The target is the phosphoribosylformylglycinamidine synthase subunit PurS from Armatimonadota: MARVKVTVTLKPALLDSQGKVVQSALTQLGYEGVDGVRIGKYVELTVPDSENIDAQVKEMCEKLLSNPVIEDYQFEVIR

The starting design is an 88-residue minibinder: NKEIEKAKLDVELIKYAIKKEAREHAALTKFVLGIIEARGKKNGDPEVDEKLGKVKKVAKEAWDEFLAQRLQILKEAEERLAELLANS

The site centers on a target helix presenting S17, Q18, K20, V21, V22, S24, A25, Q28 and L29. Beside it lie loop residues A13 to D16 and N67 to I70, and strand residues L10 and K41. Two binder helices cover this surface, the first contacting it from D10 to I36 and the second from K51 to R70.

All the complexes here are computer models, and every binding outcome is a prediction drawn from them. Each trial makes substitutions in the template, meaning the best binder so far.

Relative to the starting design, would L13K/E21V be expected to raise or lower binding? Lower it, most likely, and by a lot. In the first helix, L13 rests against target P68 and V69 and makes a backbone hydrogen bond to N67, whereas K13 only lies against N67. Position 21 trades faint contact with target L10 and I70 for faint contact with S17 and Q18, and binder A17 leaves target I70. A disturbed fit along this largely nonpolar loop may be the cost, though neither substitution can be blamed alone.

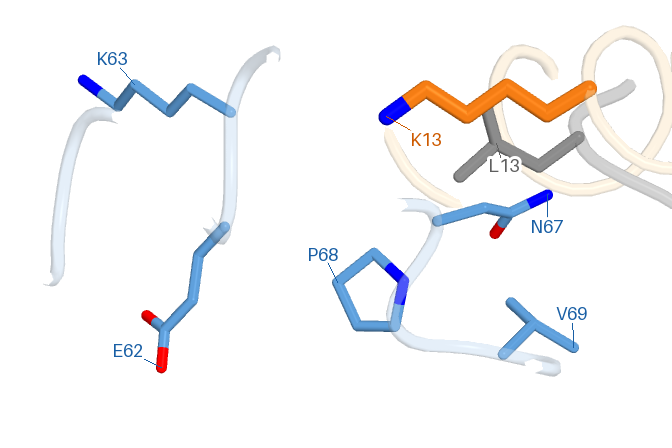
L13K near target N67, P68 and V69, with the old side chain gray, the new one orange and target residues blue. Throughout, dashed lines are the polar contacts of just the one model drawn; the description keeps to bonds found in a majority of the models.

If the A59M variant were made, would it lose grip on the target? Yes, its predicted grip would loosen. Alanine and methionine at this second-helix position both just graze target V21, and binder V32 gains contact with V21. The contacts do not explain the loss, although the larger side chain may be hard to accommodate.

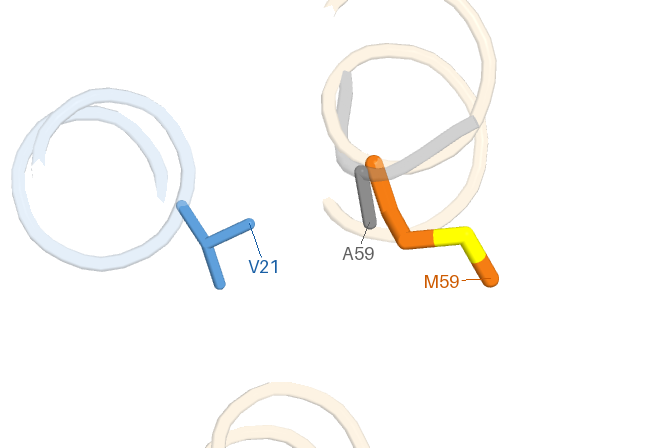
A59M beside target V21.

If we make A77K, do we lose affinity? No, the prediction is that we gain it, and this variant becomes the template. A77, late in the second helix, has no lasting target contact, while the longer lysine brushes target V69. Binder L13 also settles against target N67, and binder K20 is no longer close to the like-charged target K41. These small shifts may help, but none clearly accounts for the gain.

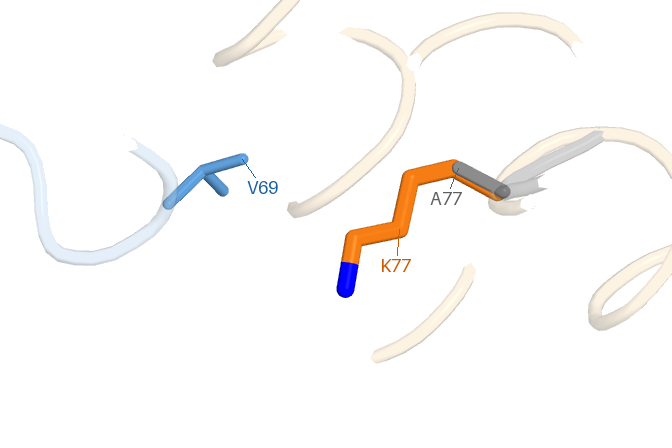
A77K beside target V69.

Could you tell me whether K51R/E65R loses or gains affinity relative to the template? Neither gain nor loss is predicted. In the second helix, arginine preserves the contact of position 51 with target Q28 and that of position 65 with target L15. R65 also brings positive charge near target K20, and binder K20 is again near target K41, with no evident net penalty.

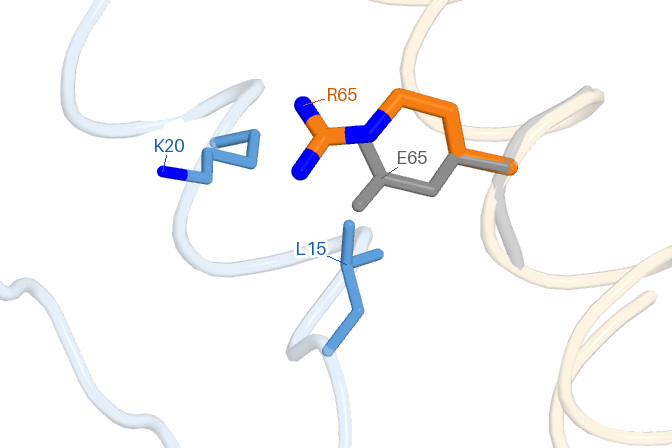
E65R with target L15 and K20.

Would L28V/F66Q be expected to raise or lower binding? Raise it, most likely, and both substitutions join A77K in the template. In the first helix, V28 keeps leucine's contact with target Q18 but meets V21 instead of V22. In the second, F66 merely lies against target S17, whereas Q66 hydrogen bonds to both its side chain and its backbone and also touches L15, as binder Q69 now does. An amide plausibly suits this polar spot better than an aromatic ring, though this trial cannot separate the two substitutions.

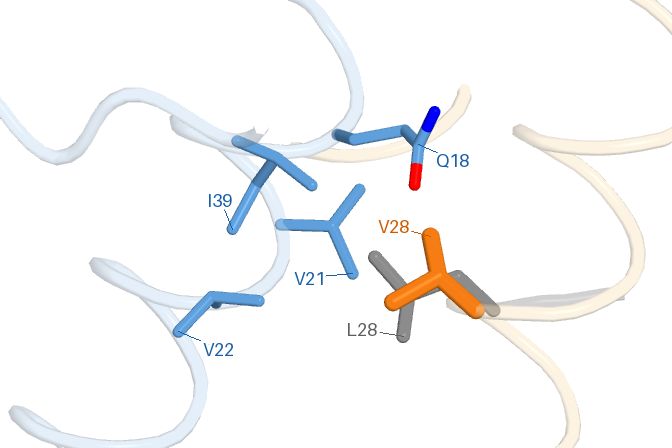
L28V among target Q18, V21, V22 and I39.

Would an I36E/R70Y variant lose grip on the target? Yes, its modeled grip would loosen. I36 covers the nonpolar target A25 and L29, which the charged glutamate abandons for Q28. R70 lies along target L14 and hydrogen bonds to the L15 backbone, and tyrosine gives up both for contact with I70. Binder Q66 also loses its bond to the target S17 backbone. A few new contacts elsewhere apparently fail to compensate, and either substitution could be responsible.

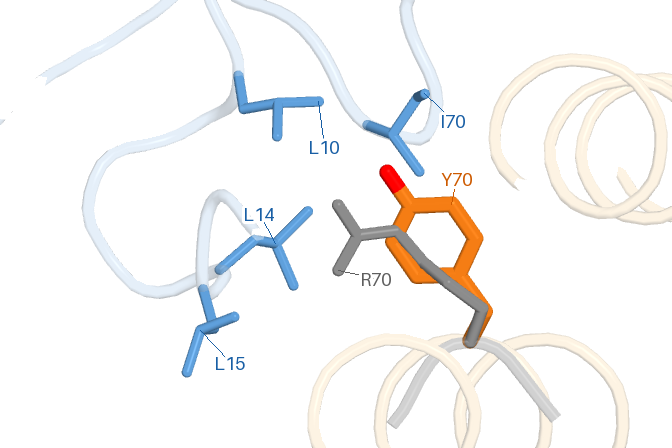
R70Y with target L10, L14, L15 and I70.

If we make E24Q, do we lose affinity? No, predicted affinity is kept. E24 in the first helix hydrogen bonds to target Q18, while glutamine only skims it, suggesting that this bond contributes little.

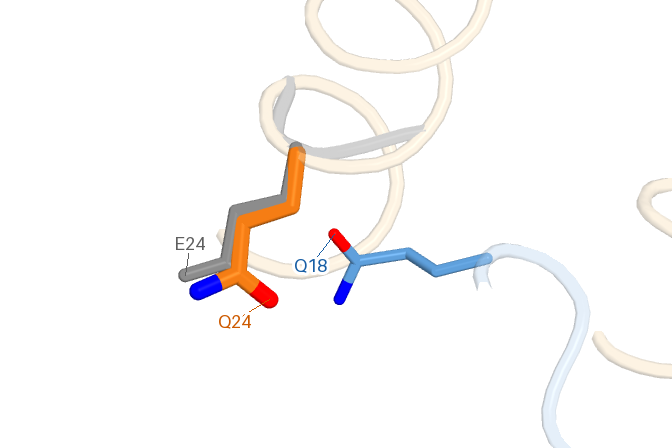
E24Q beside target Q18.

Does E24D lose or gain affinity against the template? Neither, according to the model. Aspartate keeps the charge but is shorter, and the hydrogen bond to target Q18 fades to a slight touch. Binder K20 also parts from target K41, with no net benefit apparent.

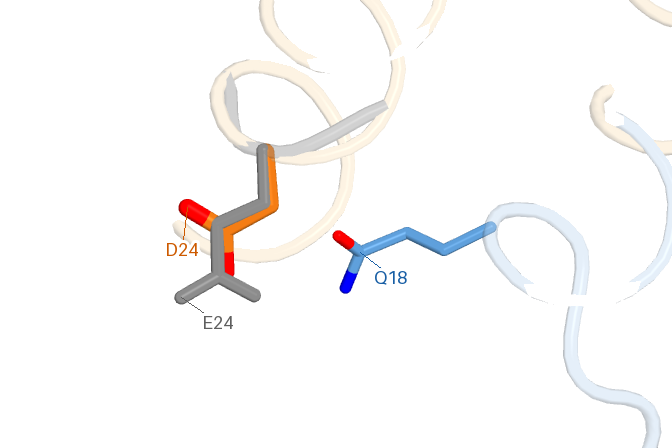
E24D beside target Q18.

Should we expect A17V/R70M to raise or lower binding? Lower it, most likely. Valine retains alanine's contact with target I70, but methionine cannot replace arginine's hydrogen bond to the target L15 backbone and finds no stable partner. Binder Q69 loses its bond to the target A13 backbone, and binder H25 fits less closely against target S17, although binder E65 and I73 pick up contacts with the loop. Both variants lacking R70 fare worse, which suggests that it matters, but each carries a second substitution.

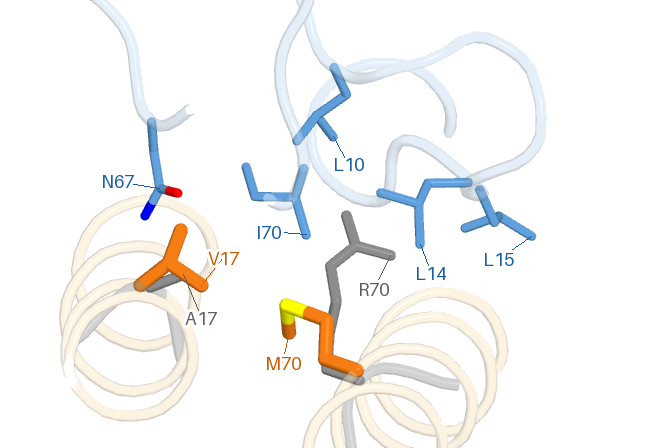
A17V/R70M with target L10, L14, L15, N67 and I70.

If V28L were made, would the binder lose grip? No, its predicted grip stays about the same. The restored leucine touches target Q18 and V22 in place of Q18 and V21, and the bond from binder E24 to Q18 becomes a backbone one. Since either side chain serves here, the earlier gain from L28V/F66Q probably comes from Q66.

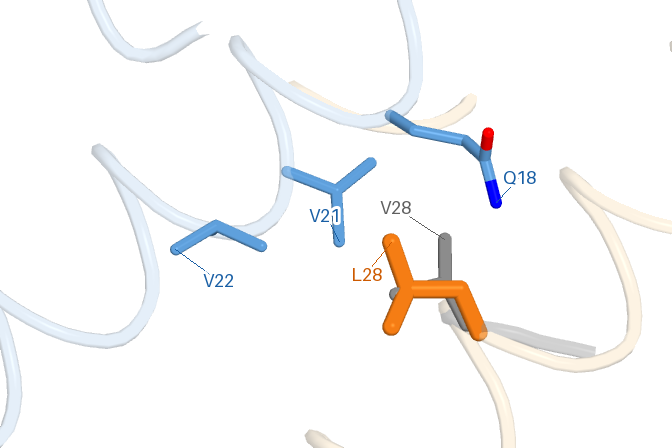
V28L among target Q18, V21 and V22.

If we make W63Y, do we lose affinity? No, computed affinity holds. Both aromatic rings at this second-helix position make only glancing contact with target S17, which may be why the exchange matters little. Binder H25 and Q66 lose some close contact with target S17 and L15, respectively, at no clear cost.

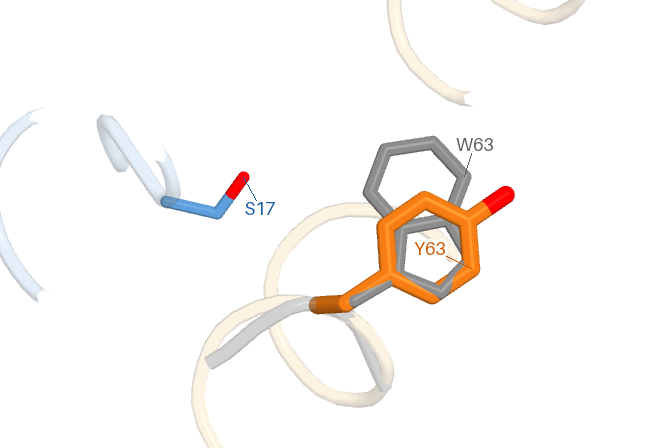
W63Y beside target S17.

Can you say whether L13N loses or gains affinity? Neither is predicted. Asparagine loses leucine's contact with target P68, but keeps those with N67 and V69, along with the backbone hydrogen bond to N67. Position 13 therefore need not be hydrophobic in this template. The large loss with L13K/E21V may reflect lysine in particular, the change at 21, or both.

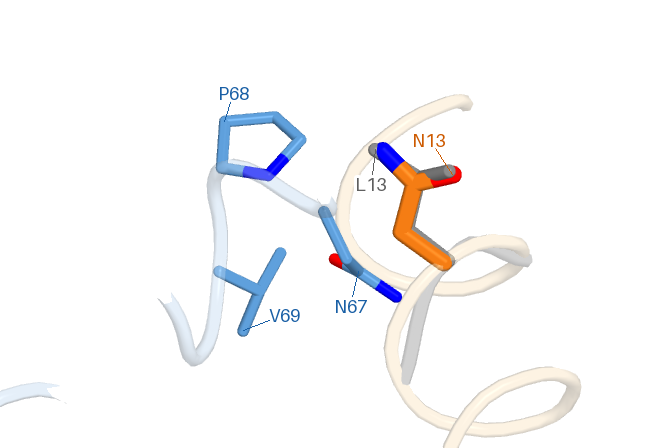
L13N with target N67, P68 and V69.

Would L9R/V28L be expected to raise or lower binding? Neither; it would likely leave binding unchanged. L9, early in the first helix, has no consistent target contact, whereas arginine reaches the target E62 backbone with a hydrogen bond. L28 touches target V22 as well as Q18 and V21, while binder E24 loses its bond to Q18. The new bond lies outside the main site, where exposure to water may limit its value.

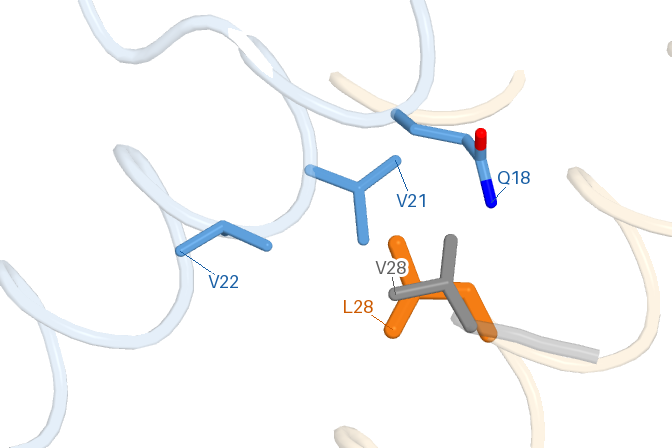
V28L with target Q18, V21 and V22.

Would the V32A variant lose grip on the target? No, its modeled grip is much the same. V32 in the first helix sits against target A25, and the smaller alanine only grazes V21 and A25. Close contact here seems dispensable.

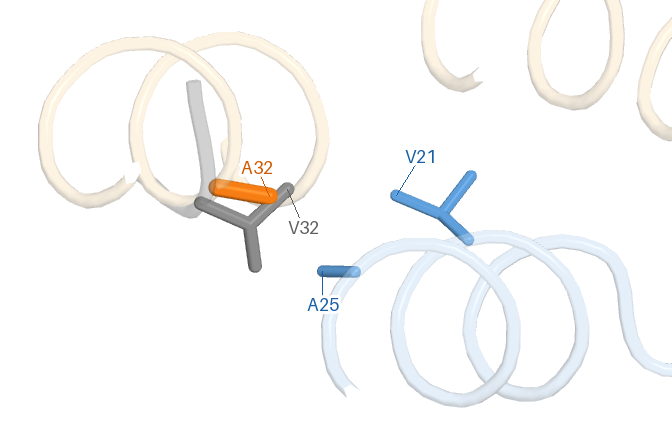
V32A near target V21 and A25.

If we make E24S, do we lose affinity? No, we are predicted to keep it. Serine gives up the hydrogen bond to target Q18 for faint contact, as glutamine and aspartate do, so neither length nor charge seems critical here. Binder K20 again moves away from target K41 without evident reward.

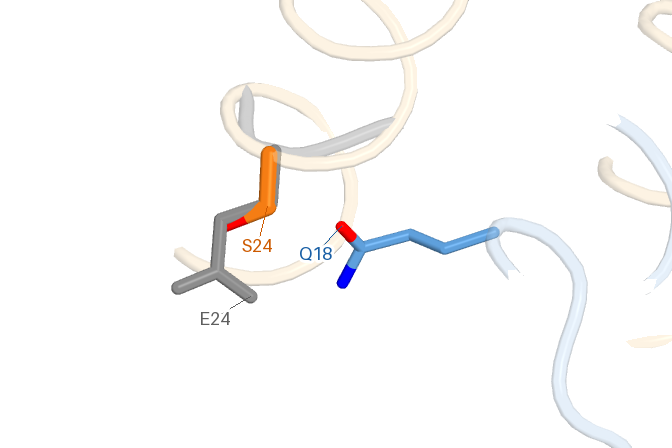
E24S beside target Q18.

Does E24D/I36V lose or gain affinity relative to the template? The model indicates neither. D24 again drops the bond to target Q18, and binder K20 leaves target K41. Unlike glutamate, valine at 36 preserves contact with target A25 and L29, and binder R39 now touches L29 too. A smaller hydrophobic side chain appears sufficient for this patch.

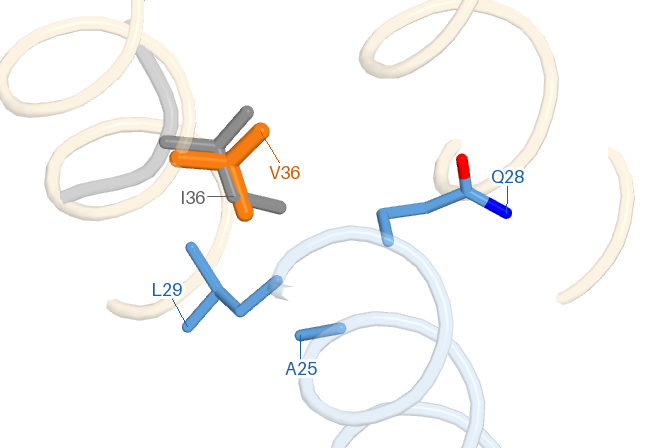
I36V with target A25, Q28 and L29.

The best design carries L28V/F66Q/A77K and is predicted to bind far better than the start, with a confidently modeled interface: NKEIEKAKLDVELIKYAIKKEAREHAAVTKFVLGIIEARGKKNGDPEVDEKLGKVKKVAKEAWDEQLAQRLQILKEKEERLAELLANS

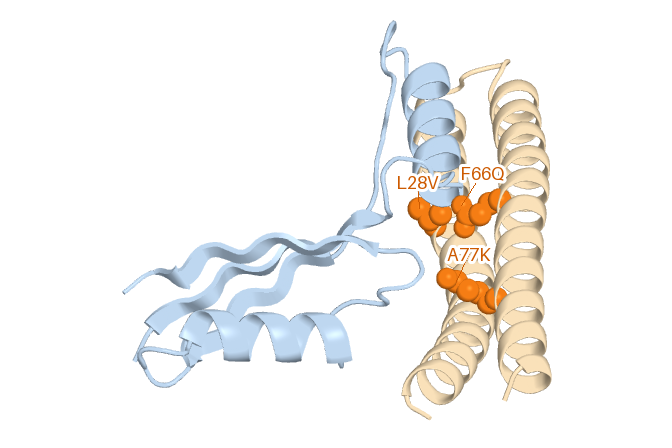
The final complex, with the target pale blue, the binder pale orange and the side chains that differ from the start as orange spheres.

Against this target, the predictions favor polar side chains that hydrogen bond to the stretch from A13 to S17. The best-supported choice is binder Q66 at target S17, accompanied by H25 at the same serine and by Q69 and R70 along the loop backbone. They also favor lysine over alanine at binder position 77, for reasons that remain unclear.

Along the target helix, the favored design offers aliphatic side chains: valine or leucine at 28, isoleucine or valine at 36, and the untested V55, V58 and A62. Binder D10, L13, I14 and A17 cover the target's N67 to I70 loop, with asparagine also accepted at 13. Binder positions 24, 32, 51, 63 and 65 tolerate the alternatives tried, and separating binder K20 from target K41 brings no consistent benefit. The predictions argue against methionine at 59 and against the pairs L13K/E21V, I36E/R70Y and A17V/R70M, which strip contacts from the target's loops or its nonpolar A25 and L29 patch.